Sequence variants of a nanobody designed against the CipC-like antibiotic response protein

Target, CipC-like antibiotic response protein: MGFFDDDSHQARAHQEYHNLDHSNEEHKSKFSHELVAGAASWESMRAYEHHCEKNGKPASHAHAKELLAGFAGAFVDKEFESKGLDFLDKERAKHHAKQQVEEASRREYY

Starting nanobody (numbered sequentially): EVQLVESGGGLVQPGGSLRLSCAASGIMFSMYSMGWFRQAPGQEREFVALIKNYGDGTDYSDSAKGRFTISRDNAKNTVYLQMNSLKPEDTGVYFCAALVFGTTADDFTIADYWGQGTQVTVSS

The two are predicted to dock like this:
């Protein structure tokens, strides 16, 4: 199913992220920009699959990479905003999420 | 595991009100457009309301306009449908649906996730 296996780091980050409570002070130390990035990368793959079903696959790896990086950045931005994650480094999370989806997209296009 | 769980349905008299909730788990909720659909016995599932993932844009079916209000709370991963001035024609099972980057009711034909539904019955 797309770029990430169910046993991938991204799949595990997604599960772990959603098991934490952002409003619980004891859970705050368990959040990290890497955890959010992995979860956002996983969600971006879903967004990419939906986009392709609706609009067709991008014509080139360059366009696919740009689209995936956009999704990854948006997921991080919106999650930080909606969950109040200002105690984390948002820009590092965005960078890592974009990097993960871009690297995964290379395997799909060689 | 992703789940959408609807609640708040029940039996109500015509003219009454109900507030439906749909709680989502396992997704980064704020990136999903959310929709409410309903299905009466012997009928196709029909659009009721949607709320977009950005700009808080909403859209309603003709039958819902002016009576129903969709809203969302991204911190709680929950979408709501406030239903006022209920009529017997509103009777049915109400489903929530989630669609990443959804913009129109027709887009929900390929919704990513659906709930199991909650029964709303409007009867005297």

All structures and binding outcomes described here were computed rather than measured.

Round 1. The starting nanobody served as the parent sequence for M31→V/L99→Q. In CDR1, M31 had packed against target A74, F75 and K78, while L99 in CDR3 had no steady target contact. The variant's predicted grip on the target was looser than before, and the parent was kept. Neither new residue could be placed reliably. Valine may have been too short to replace methionine, but its effect could not be separated from that of the glutamine.

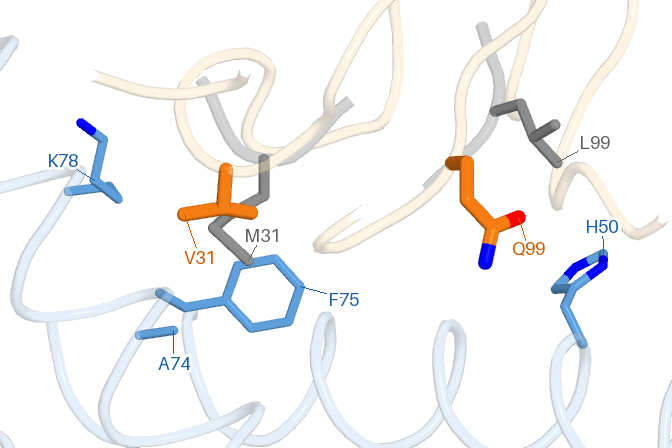
M31→V/L99→Q, with old side chains in gray, new ones in orange, and target H50, A74, F75 and K78 in blue. Here and below, any dashes link polar atoms that lie close in one sampled model; the text counts only contacts that most of the models share.

Round 2. M28→H replaced a CDR1 methionine that lay among the target's helical residues Y17, A39, A40, E43, F75 and E79. The variant was predicted to bind far more loosely than the parent and was discarded. No dependable binding geometry emerged. A rigid, polar ring probably could not follow the contours that the flexible methionine had filled.

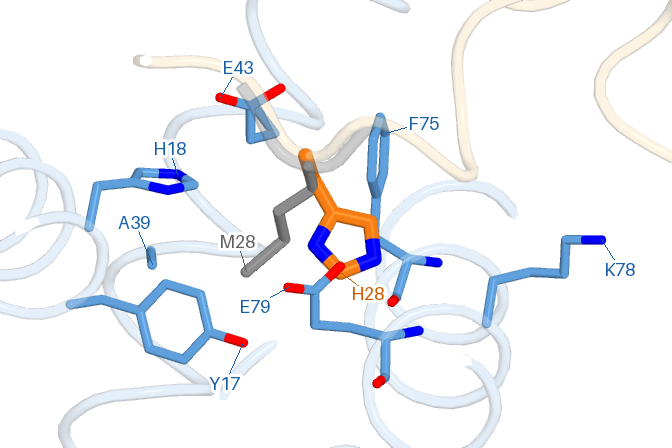
M28→H superimposed on the parent pose, with target Y17, A39, E43, F75 and E79.

Round 3. M28→T altered the same methionine, nestled against target Y17, F75 and their neighbours. As a result, computed affinity fell sharply, and M28 was retained. The bound arrangement was uncertain, but a short, branched threonine would plausibly leave much of this largely nonpolar pocket empty.

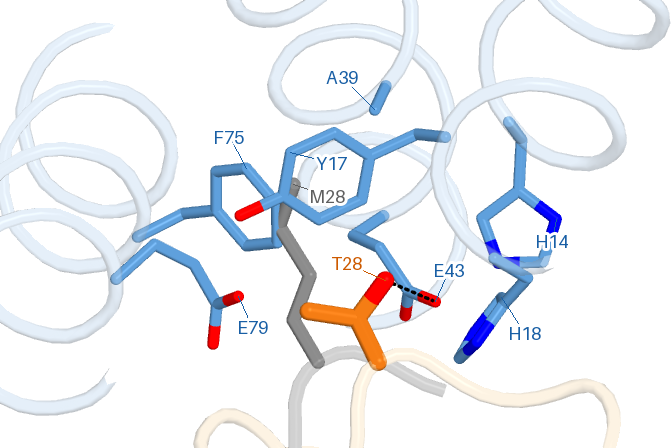
M28→T with target Y17, A39, E43, F75 and E79.

Round 4. M31→W put an indole in place of the side chain resting on target A74, F75 and K78. With this mutation, binding was expected to be much poorer, so the parent stood. The variant had no well-defined pose. Tryptophan is hydrophobic, but it may have been too broad and rigid for the space that methionine occupied.

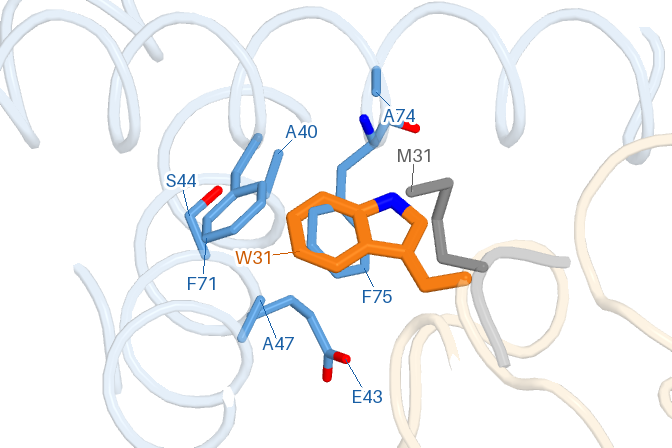
M31→W superimposed on the parent pose, with target E43, A47, F71, A74 and F75.

Round 5. I110→D changed a CDR3 isoleucine that leaned against target K54. Modelling indicated improved binding, and the variant became the parent sequence. D110 formed a hydrogen bond to target K54 through its backbone. A carboxylate probably suited the surroundings of this positively charged lysine better than a hydrocarbon did, although D110 showed no salt bridge.

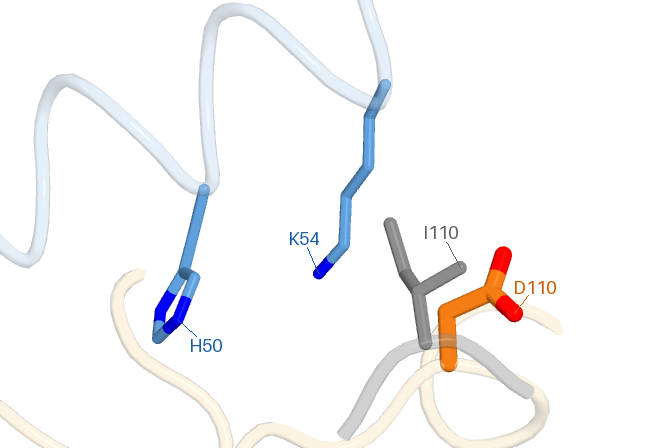
I110→D with target H50 and K54.

Round 6. I27→A/M31→E combined two CDR1 mutations. I27 had only grazed target H18, E43 and R46, whereas M31 had lain against target A74, F75 and K78. The variant's modelled hold on the target was far looser, and neither mutation was kept. Its contacts could not be assigned with confidence. A charge beside the target's phenylalanine, or the loss of isoleucine's bulk from the loop, could have been responsible.

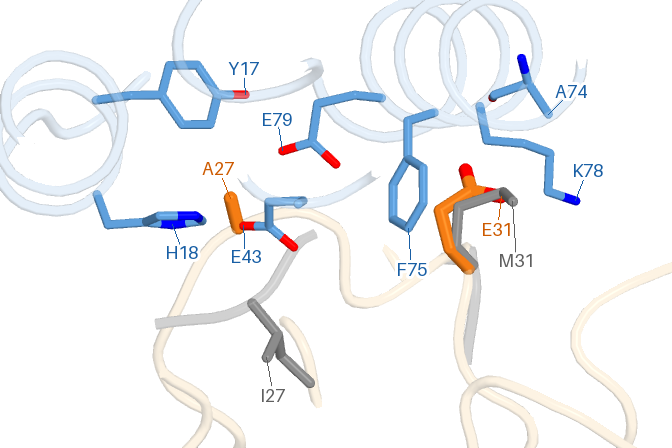
I27→A/M31→E superimposed on the parent pose, with target H18, E43, A74, F75 and K78.

Round 7. M28→T was tested again, now alongside D110. In this parent, M28 filled the same pocket and also made a backbone hydrogen bond to target E43. The variant was predicted to be a much weaker binder than the parent and was set aside. Again no reliable pose was found, suggesting that the CDR3 change could not compensate for poorer packing at position 28.

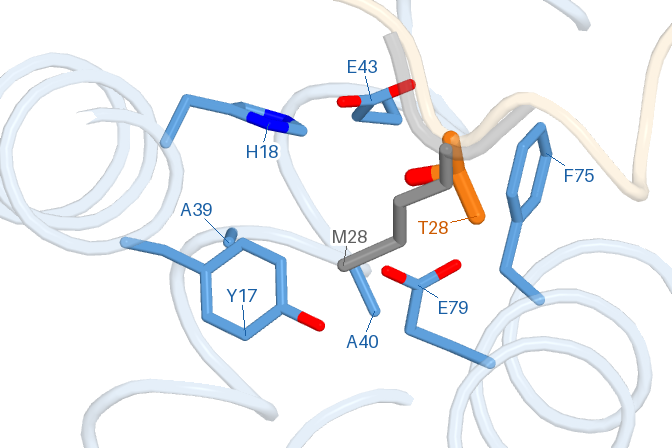
M28→T superimposed on the parent pose, with target Y17, A39, A40, E43, F75 and E79.

Round 8. G26→R added a long, cationic side chain to CDR1, where glycine had offered only a backbone hydrogen bond to target H14. Predicted affinity rose greatly as a result, and R26 joined D110 in the parent sequence. The arginine kept that bond, packed against target H18, and hydrogen-bonded to target N19 and the backbone of target Q15. Its length and hydrogen-bond donors apparently engaged a polar stretch of helix beyond glycine's reach.

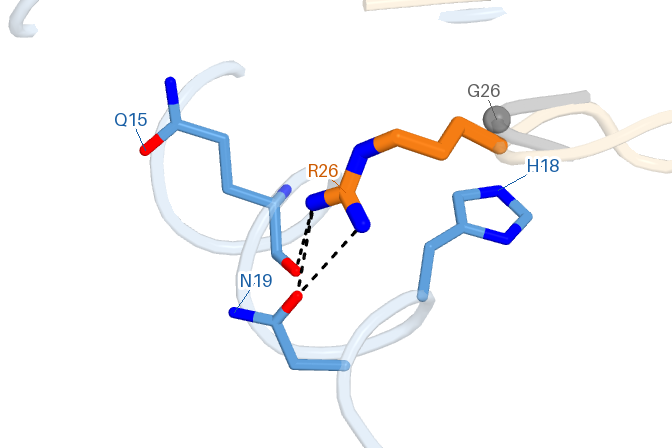
G26→R with target Q15, H18 and N19.

Round 9. I27→S replaced a residue in only marginal contact with target H18 and E43. With serine here, binding was expected to be far poorer, and I27 was retained. No trustworthy pose was obtained, and the parent's slight contacts did not explain so large a loss. Isoleucine may instead have supported the shape of CDR1 between R26 and M28.

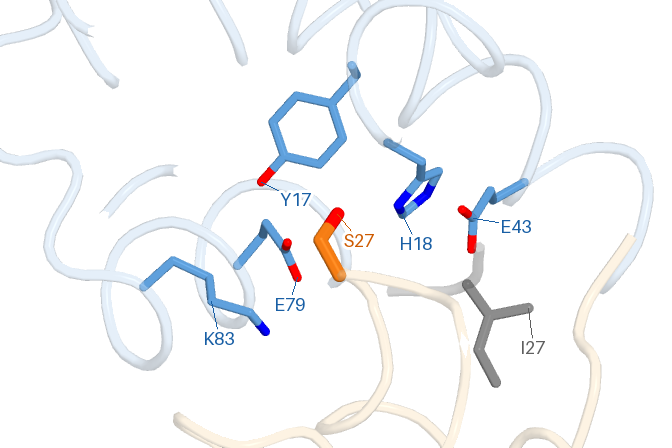
I27→S superimposed on the parent pose, with target Y17, H18 and E43.

Round 10. M31→V, this time alone, shortened the side chain covering target A74, F75 and K78. The calculations indicated severely impaired binding, and the parent was unchanged. V31 still touched target F75 and K78 but no longer reached A74. Elsewhere, binder M28 lost its backbone bond to target E43, and binder Y54 its packing on target K78. Binder Y32 gained a hydrogen bond to target E43, and binder D107 a salt bridge to target K54. These gains apparently did not offset valine's shorter reach and the accompanying losses.

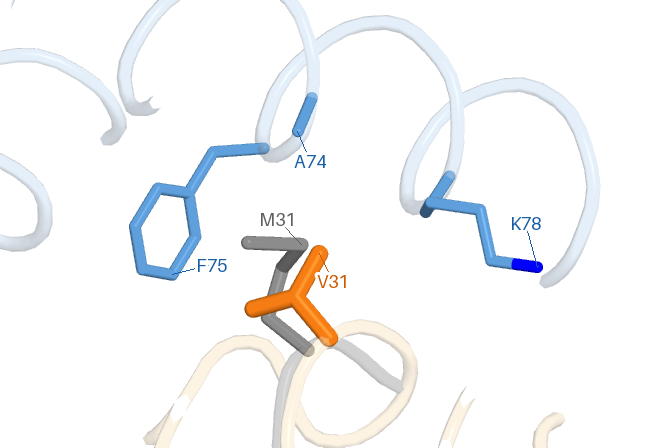
M31→V with target A74, F75 and K78.

Round 11. S30→Q lengthened a CDR1 residue that sat against target K78 and hydrogen-bonded to its backbone. The variant's computed grip was much looser than before, and it was dropped. Q30 packed against target K78 and S82 and hydrogen-bonded to S82, but the bond to the K78 backbone disappeared, as did binder N53's backbone bond to that lysine. New hydrogen bonds linked binder Y32 to target E43 and the binder's D110 backbone to target H50. Serine's small hydroxyl group probably allowed a close approach to the helix that glutamine could not reproduce.

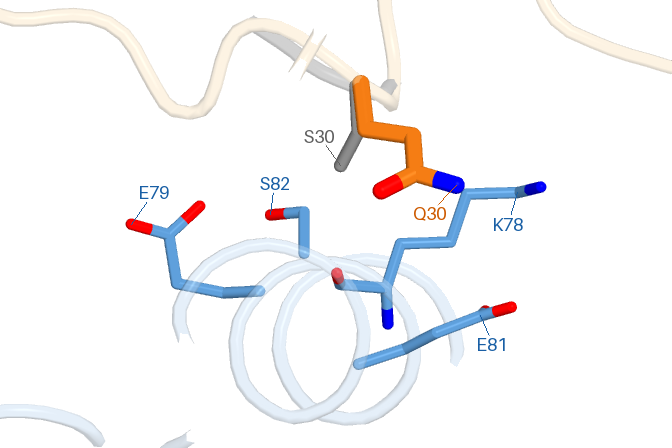
S30→Q with target K78, E79, E81 and S82.

Round 12. L99→N/V100→I changed adjacent CDR3 residues. L99 had scarcely touched target K54, and V100 had rested on target A47. The variant was predicted to bind more tightly than the parent, and both mutations were carried forward. N99 hydrogen-bonded to target K54, while I100 packed against target F71 and F75 rather than A47. Binder R26 also gained a backbone bond to target R46, and binder Y113 came to lie against target H50. An amide beside the lysine and a larger aliphatic group beside the aromatic rings could each have helped, but neither was tested alone.

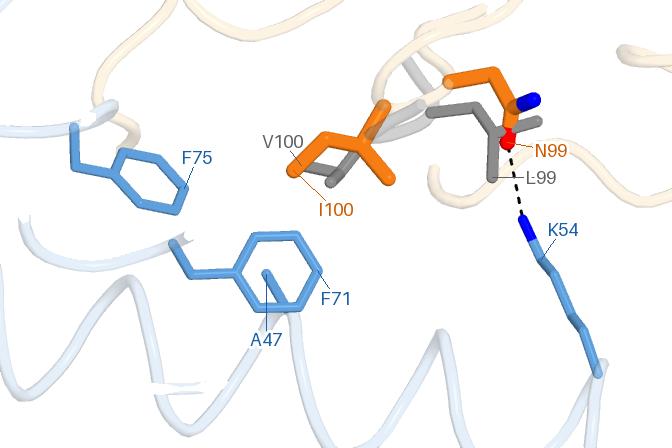
L99→N/V100→I with target A47, K54, F71 and F75.

Round 13. M28→E/Y32→W replaced both the pocket methionine, whose backbone bonded to target E43, and a CDR1 tyrosine lying against target F75. Modelled affinity dropped steeply in consequence, and the parent was kept. The variant could not be positioned with confidence. A carboxylate near target E43 and E79 would probably be repelled, although the larger ring at position 32 may also have contributed.

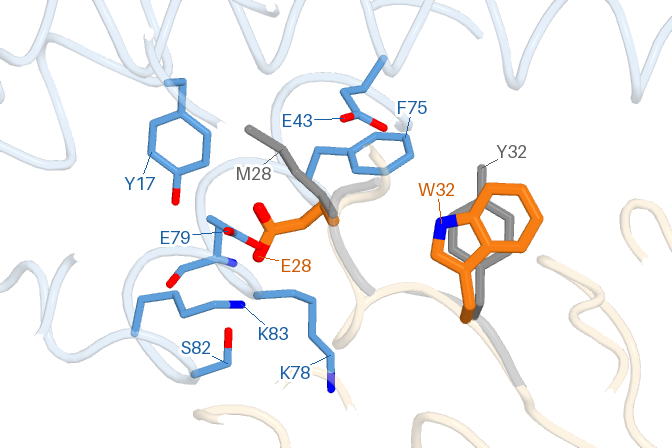
M28→E/Y32→W superimposed on the parent pose, with target Y17, E43, F75, K78 and E79.

Round 14. S30→D placed a negative charge where serine had touched target K78 and bonded to its backbone. With aspartate present, binding was expected to be much poorer, and S30 was retained. D30 stayed against target K78 and gained a hydrogen bond to target S82 and a salt bridge to target K83. However, it lost the backbone bond and lay close to the like-charged target E79. Loss of that bond, shared with the glutamine variant, was a plausible common cause, perhaps compounded here by repulsion.

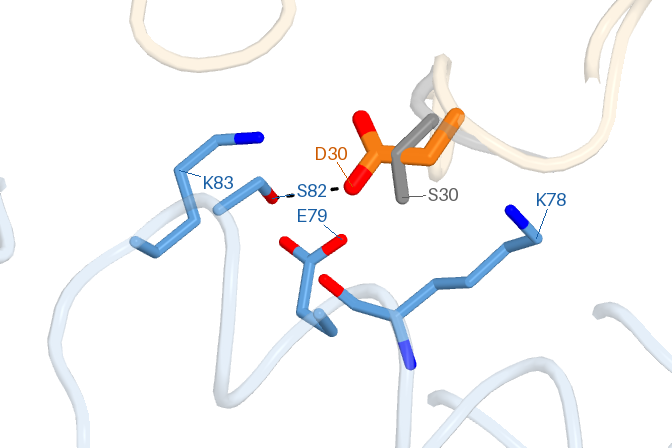
S30→D with target K78, E79, S82 and K83.

Round 15. M31→Y/D112→T altered CDR1 and CDR3 together. M31 had covered target A74, F75 and K78, while D112 had packed against and hydrogen-bonded to target H50 and formed a salt bridge with target K54. Modelling indicated strongly impaired binding, and neither mutation was adopted. Y31 contacted target F71, A74 and F75 but not K78, and T112 kept only the packing against target H50. Binder N99 and D110 lost their bonds to target K54, and binder R26 its bond to target R46, while binder S30 and Y32 gained bonds to target S82 and E43, respectively. Either the disrupted network around K54 or the rigid ring at position 31 could have accounted for the result.

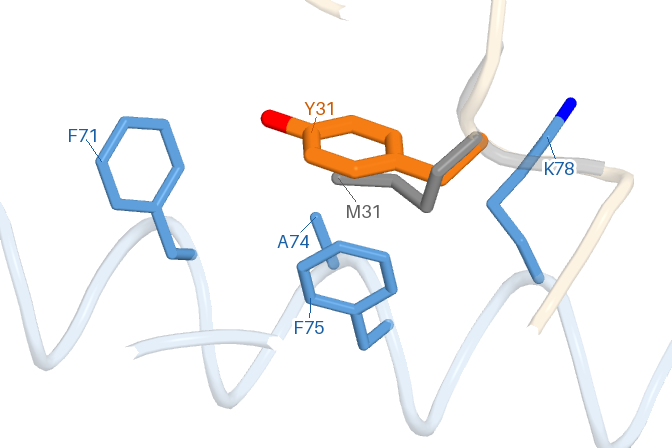
M31→Y with target F71, A74, F75 and K78.

Round 16. Y54→N replaced a CDR2 tyrosine that merely brushed target K78. The variant's predicted grip was about the same as before, and the parent sequence was kept. N54 touched that lysine just as lightly, suggesting that neither side chain contributed much at this peripheral site.

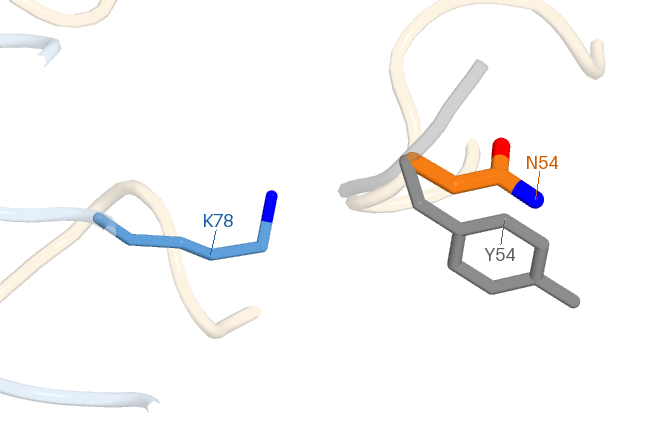
Y54→N with target K78.

The best-ranked design carried G26→R/L99→N/V100→I/I110→D. It was predicted to bind far better than the starting nanobody, and its interface was modelled with confidence.

Final nanobody: EVQLVESGGGLVQPGGSLRLSCAASRIMFSMYSMGWFRQAPGQEREFVALIKNYGDGTDYSDSAKGRFTISRDNAKNTVYLQMNSLKPEDTGVYFCAANIFGTTADDFTDADYWGQGTQVTVSS

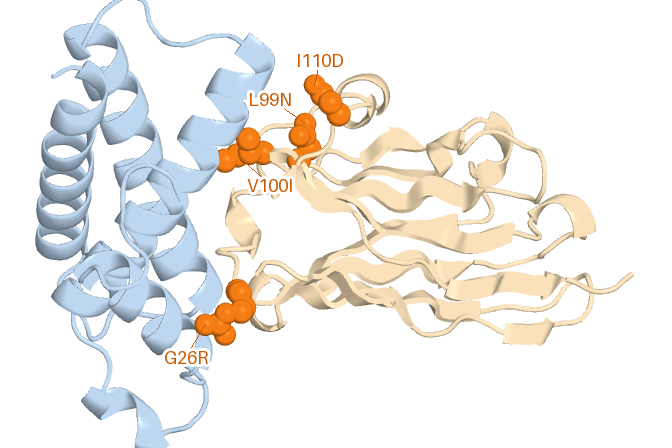
The final complex, with the target in pale blue, the binder in pale orange, and side chains differing from the start as orange spheres.

Overall, the predictions favored a binder whose CDR1 fitted closely against the target's helices. Flexible, nonpolar methionine was preferred both at binder position 28, in the pocket lined by target Y17, A39, A40, E43, F75 and E79, and at position 31, across target A74, F75 and K78. Position 30 suited a small hydroxyl able to reach the target's K78 backbone. Position 26 benefited from a long hydrogen-bond donor, arginine, directed toward target Q15 and N19.

In CDR3, the predictions favored hydrophobic side chains, I100 and F101, at the target's F71/F75 patch, and polar or acidic ones, N99, D110 and D112, around target K54. Binder D112 and Y113 also engaged target H50, and framework N74 and N77 bonded to target K83, although none of these was varied on its own. The changes to avoid were polar replacements for M28, shorter or aromatic replacements for M31, a longer or acidic residue at position 30, and a small polar one at position 27, despite that residue's slight target contact. Glutamate at position 28 or 31 also appeared unfavorable, although it was examined only in double mutants.